The target is a toxin from Pseudomonadota.

Target sequence: MRFQYDPIKSATNLKKHRVSFADAEGALKDLLAVTVEDPDADDERRFVTVGLGSAGELLVVVWTERDDKCRLISARRATRRERKLYES

Starting minibinder: MTLRERLEALRARPELKKPENRGLFSLISQVIDILAAMEALGDRDPPLIRRFRKRLRVLAKFMAPAIERSPISAEVRQQARTELEGVQRVGAQ

Co-folded model of the target and the binder:
Amino acid sequence: MRFQYDPIKSATNLKKHRVSFADAEGALKDLLAVTVEDPDADDERRFVTVGLGSAGELLVVVWTERDDKCRLISARRATRRERKLYES
Amino acid sequence: MTLRERLEALRARPELKKPENRGLFSLISQVIDILAAMEALGDRDPPLIRRFRKRLRVLAKFMAPAIERSPISAEVRQQARTELEGVQRVGAQ
């Protein structure tokens, strides 16, 4: 699996959510993660993954497929409700 | 054919490769990966097998509406429904 991201978005995400995109790549490699397409019809290429990041926290990662790579858009820690869905 | 092999055949159908069906394609792919991991694990690590079965139950919940919403032919939709039943059965074991 190959990854790419906008360095500006990576820095903004780290400042806002305190989650690095390097950590978020772990969630995309998590075999137990759940990935679904974003239900908003206008962005049919966006996916949302709930999975364990490399640092061991459950993350919600938004990404898209571009040039056969996973382009990360945002990443944050999962809420308690999202953790319940992941574990249900 | 095993459930995994039937899901691989379903995913290989040209309709599933169309961009508008990427959501369903992704869900099928995730199920295939779980099933392959379970096959490779065999009898080892029963707690991990139980975790895989739970994940299959979660994925099946997303598959059901994705099958009905995807713009696929009636034939492919019926095939997908049949395989979903298998996924639900494995998840319930």

All structures and binding changes here are computed predictions, not measurements.

Q: Round 1 makes the binder substitution p.Phe62Tyr. Is predicted binding stronger or weaker?

A: Much weaker, so the starting design remains the reference, meaning the best design so far. Phe62, in binder helix 3, rests against the target's Val34 and Val36, whereas the tyrosine variant cannot be placed reliably. The added hydroxyl may be unwelcome beside these nonpolar side chains.

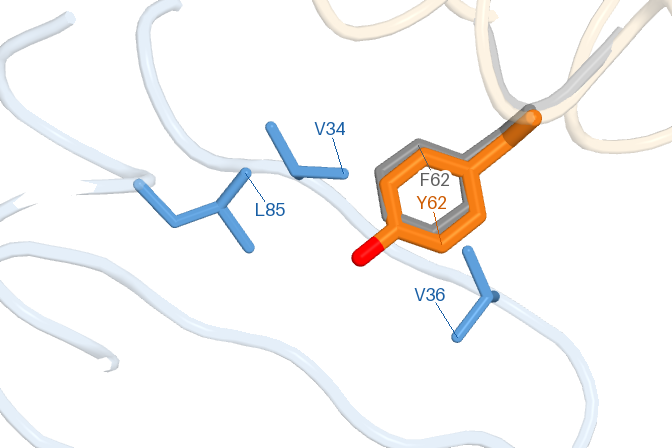
The p.Phe62Tyr site, with the old side chain gray, the new one orange, and target Val34, Val36 and Leu85 blue. Dashes in these pictures mark polar contacts in a single prediction; only those that persist from model to model count as bonds in the text.

Q: Is round 2's p.Gln30Ser worth pursuing for binding?

A: No, it is predicted to bind far worse. Gln30, in binder helix 2, lies against target Thr35 and hydrogen-bonds to its backbone. With serine, no dependable complex emerges, perhaps because its short side chain cannot reach that strand.

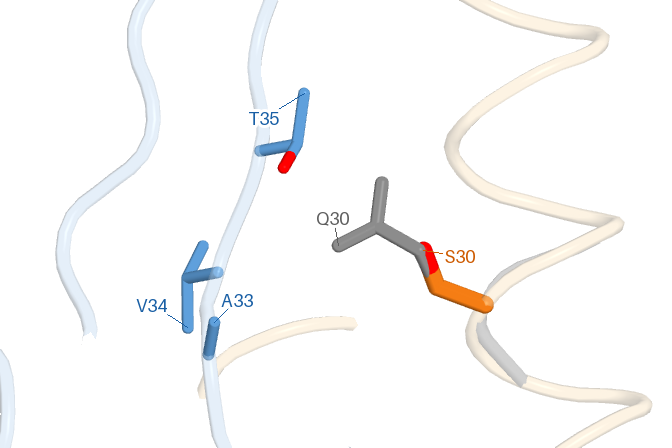
The p.Gln30Ser variant laid onto the reference pose, beside target Ala33, Val34 and Thr35.

Q: Is it true that p.Lys54His, in round 3, would leave binding unaffected?

A: No, modelled binding drops sharply. Lys54, in binder helix 3, leans on target Ser88, while the histidine variant's placement is uncertain. A rigid ring may fit here less easily than a flexible chain.

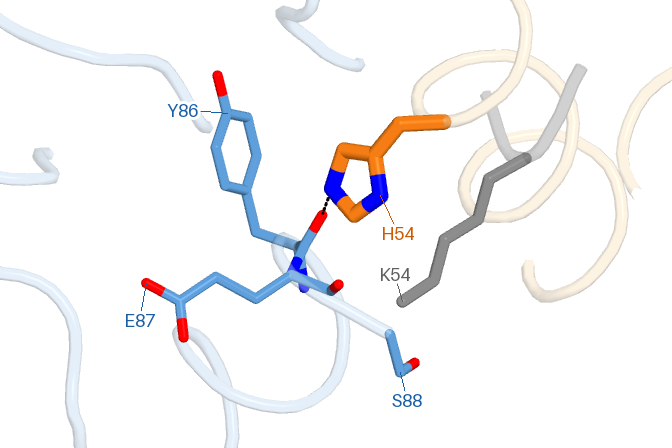
The p.Lys54His site with target Tyr86, Glu87 and Ser88.

Q: Pick the word for predicted binding with round 4's p.Ser26His: stronger or weaker?

A: Much stronger, and this variant becomes the reference. Ser26, in binder helix 2, only grazes target Thr35 and Phe47. Histidine settles against target Phe47, Trp63 and Glu65 and hydrogen-bonds to Glu65. Its ring probably fills unused space, suiting both the aromatic neighbours and the carboxylate.

Nearby, binder Arg22 gains contact with target Phe47 and is no longer close to the like charge of target Arg45. Binder Gly23 gives up a backbone hydrogen bond to target Glu37.

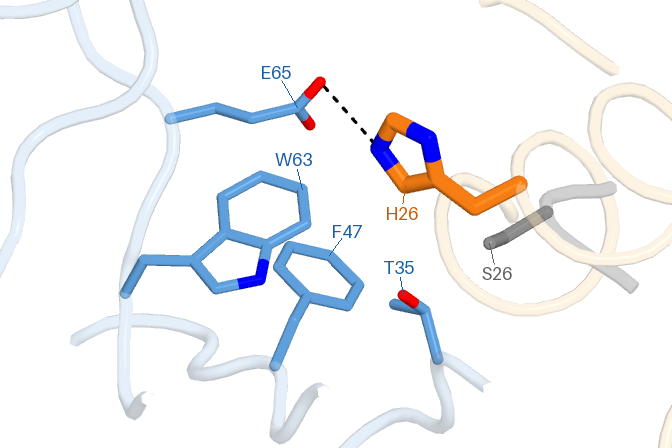
The p.Ser26His site with target Thr35, Phe47, Trp63 and Glu65.

Q: Round 5 adds p.Gln30Asn to the His26 reference. Is it worth pursuing?

A: No, computed binding is far worse, and the binder has no clear position on the target. Asparagine keeps the amide but is one carbon shorter, so the bond to target Thr35's backbone plausibly depends on glutamine's reach.

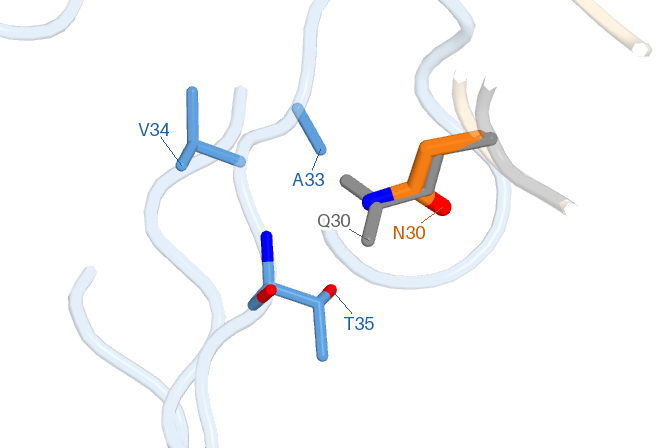
The p.Gln30Asn site with target Ala33, Val34 and Thr35.

Q: Would p.Lys54Gly, in round 6, leave binding unaffected?

A: No, predicted binding rises, and the reference now carries both His26 and Gly54. Glycine keeps only a trace of lysine's contact with target Ser88. However, binder Arg51 gains a hydrogen bond to target Tyr86's backbone, and binder Val58 meets target Val34. Removing the side chain may let helix 3 sit closer, outweighing glycine's usual cost to a helix.

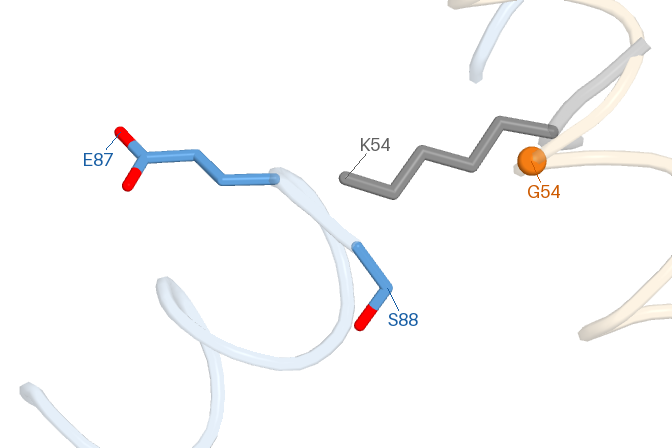
The p.Lys54Gly site with target Glu87 and Ser88.

Q: Stronger or weaker: what is expected of binding with p.Pro19Asp in round 7?

A: Neither; it is about equal, and the reference stands. This binder loop residue hydrogen-bonds to target Arg45 through its own backbone before and after the substitution, which may explain why a negative side chain adds nothing evident.

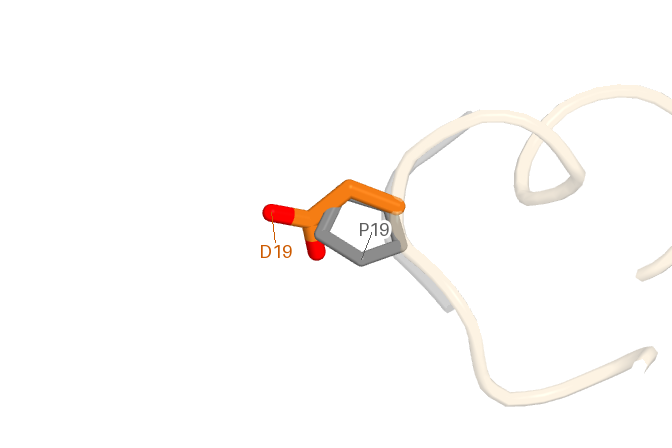
The p.Pro19Asp site, with no target residue near enough to draw.

Q: Does round 8's p.Ile49Met merit pursuing?

A: Not for binding, which is essentially unchanged in the model, so Ile49 stays. Neither hydrophobic side chain makes lasting contact with the target from this spot in binder helix 3.

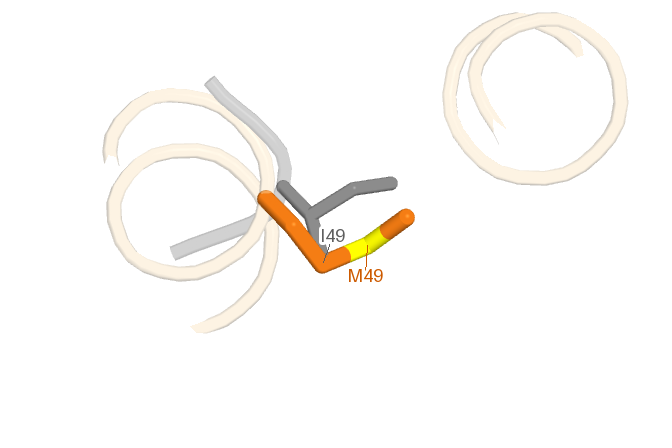
The p.Ile49Met site, with no target residue within drawing range.

Q: Round 9 tries p.Phe62Tyr with His26 and Gly54 present. Is it true that binding would be unaffected?

A: No, predicted binding drops. Tyrosine still lies against target Val34 and Val36, as phenylalanine does, so the contacts alone do not explain the loss. The cost of partly burying a hydroxyl is one possibility.

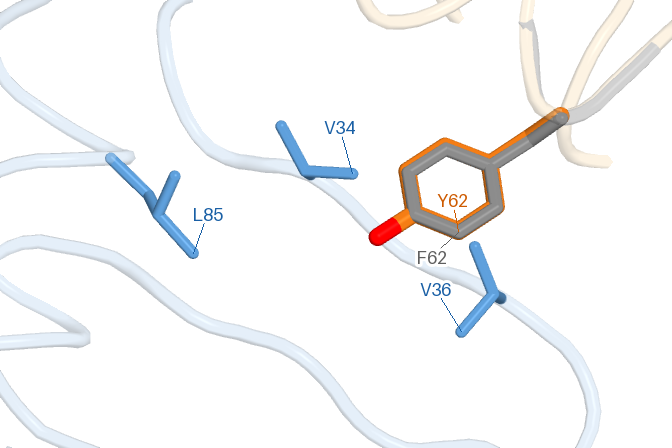
The p.Phe62Tyr site with target Val34, Val36 and Leu85.

Q: Which word fits modelled binding after round 10's p.Gln30Arg: stronger or weaker?

A: Far weaker, with no trustworthy bound arrangement. Arginine has ample reach, but its bulky, charged tip probably cannot reproduce glutamine's fit against target Thr35 and its backbone.

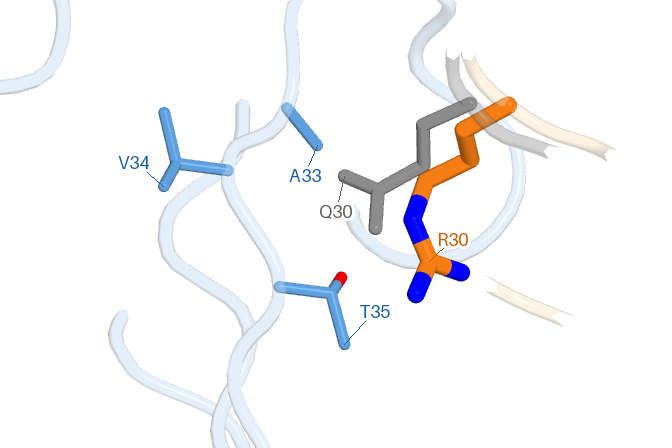
The p.Gln30Arg site with target Ala33, Val34 and Thr35.

Q: Is p.Glu20Thr, in round 11, worth taking further?

A: Not for binding; the prediction is about the same, and Glu20 stays. Either residue in this binder loop merely brushes target Arg45, suggesting that glutamate's charge contributes little.

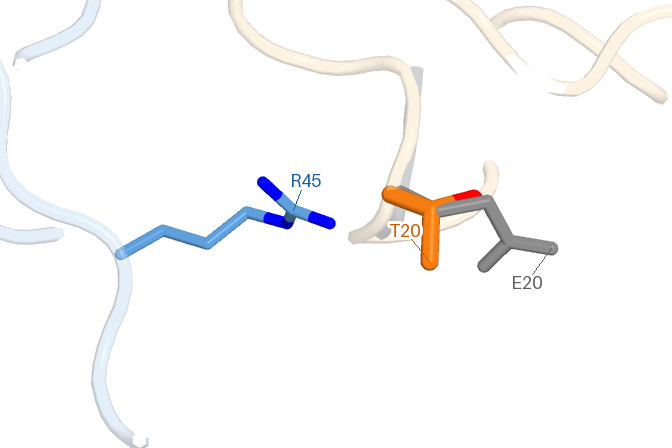
The p.Glu20Thr site with target Arg45.

Q: Is it true that round 12's p.Pro19Gly would leave binding as it is?

A: Yes, computed binding is essentially unaffected, and the reference keeps proline. The backbone hydrogen bond to target Arg45 survives with glycine, so it apparently does not require proline's rigidity.

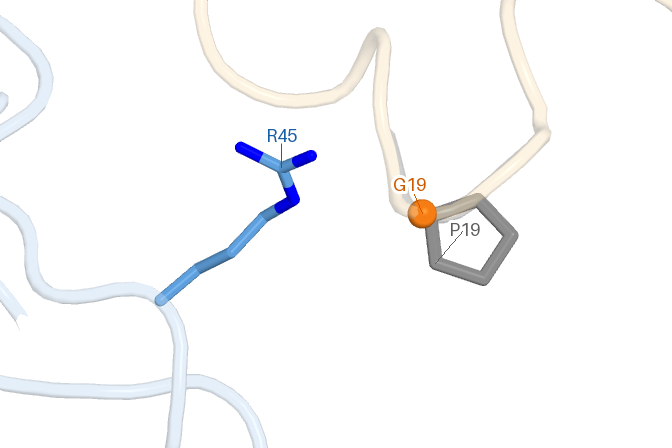
The p.Pro19Gly site with target Arg45.

Q: Round 13 brings p.Arg55Ala. Is predicted binding stronger or weaker?

A: Much weaker. Arg55, in binder helix 3, hydrogen-bonds to the backbones of target Leu32 and Tyr86 while nestling against both residues and Val34. Alanine has neither the length nor the side-chain donors for this, which likely explains why the variant finds no convincing fit.

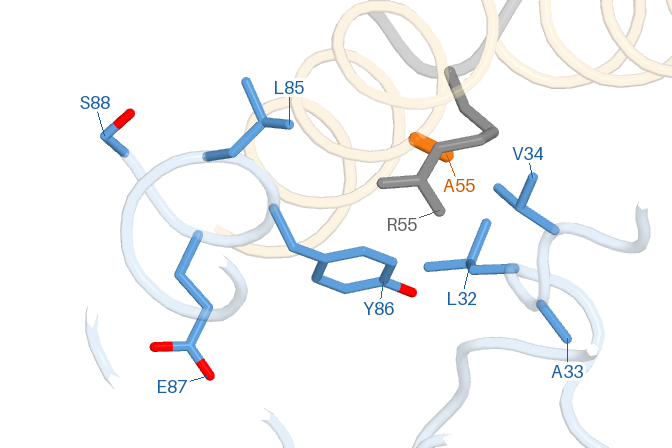
The p.Arg55Ala site with target residues including Leu32, Val34 and Tyr86.

Q: Is round 14's p.Gln30His worth pursuing for binding?

A: No, it is expected to bind far worse, and how it would sit is unclear. Histidine can form hydrogen bonds, but its ring may not present them to target Thr35's backbone at the distance and angle that glutamine does.

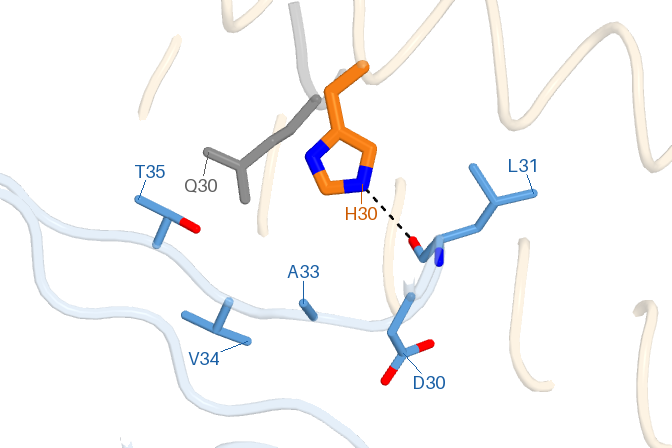
The p.Gln30His site with target Asp30, Leu31, Ala33, Val34 and Thr35.

Q: Would binding be unaffected by p.Leu59Glu in round 15?

A: No, it falls steeply in the prediction, leaving no reliable complex. Leu59, in binder helix 3, has only glancing contact with target Val34, too little to explain the loss. Glutamate may put a charge in nonpolar surroundings or disturb the binder's own fold.

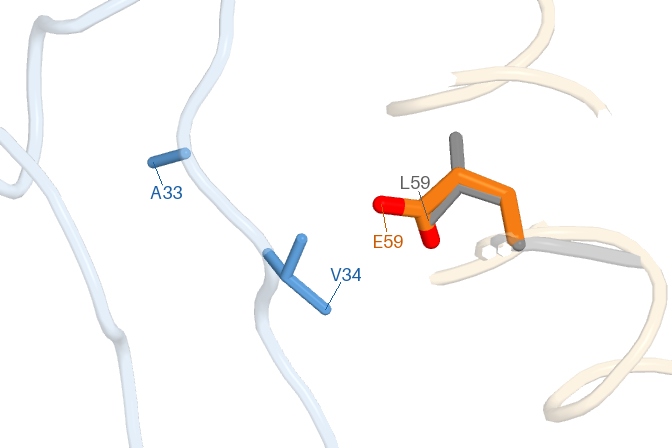
The p.Leu59Glu variant laid onto the reference pose, beside target Ala33 and Val34.

Q: Pick the word for computed binding with round 16's p.Arg55Gln: stronger or weaker?

A: Far weaker. Glutamine still touches target Leu32 and hydrogen-bonds to its backbone, adding a bond to that of Ala33. But arginine's contacts with target Val34 and Tyr86 disappear, as does binder Arg51's bond to Tyr86. Arginine's value seems to lie in bridging the target's Leu32 loop and Tyr86 helix.

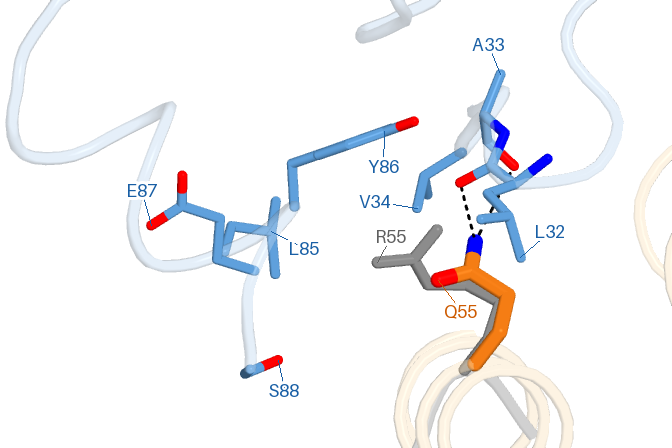
The p.Arg55Gln site with target residues including Leu32, Ala33, Val34 and Tyr86.

The best design overall is p.Ser26His + p.Lys54Gly, predicted to bind far better than the start, with a confidently modelled interface.

Final sequence: MTLRERLEALRARPELKKPENRGLFHLISQVIDILAAMEALGDRDPPLIRRFRGRLRVLAKFMAPAIERSPISAEVRQQARTELEGVQRVGAQ

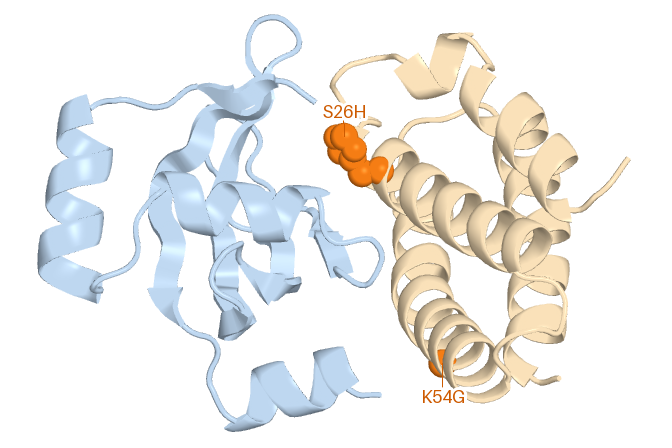
The final complex, with the target pale blue, the binder pale orange and the substituted positions as orange spheres.

The predictions favor a binder that combines hydrogen bonds to the target's backbone with cover for its nonpolar side chains. In binder helix 2, that means glutamine at 30 for target Thr35, and histidine at 26 for target Phe47, Trp63 and Glu65, with binder Arg22 forming a salt bridge to that glutamate. In helix 3, it means arginine at 55 to span target Leu32 and Tyr86, phenylalanine at 62 for target Val34 and Val36, and glycine at 54. Binder Ile34, Arg51, Phe52 and Val58 complete the surface against target Leu31, Leu32, Val34, Leu85 and Tyr86, though no substitution tests them.

The predictions disfavor replacing Gln30 even with similar polar residues, shortening Arg55, or introducing histidine at 54, a negative charge at 59 or a hydroxyl at 62. Binder positions 19, 20 and 49 tolerate the substitutions tried, with no expected gain in binding.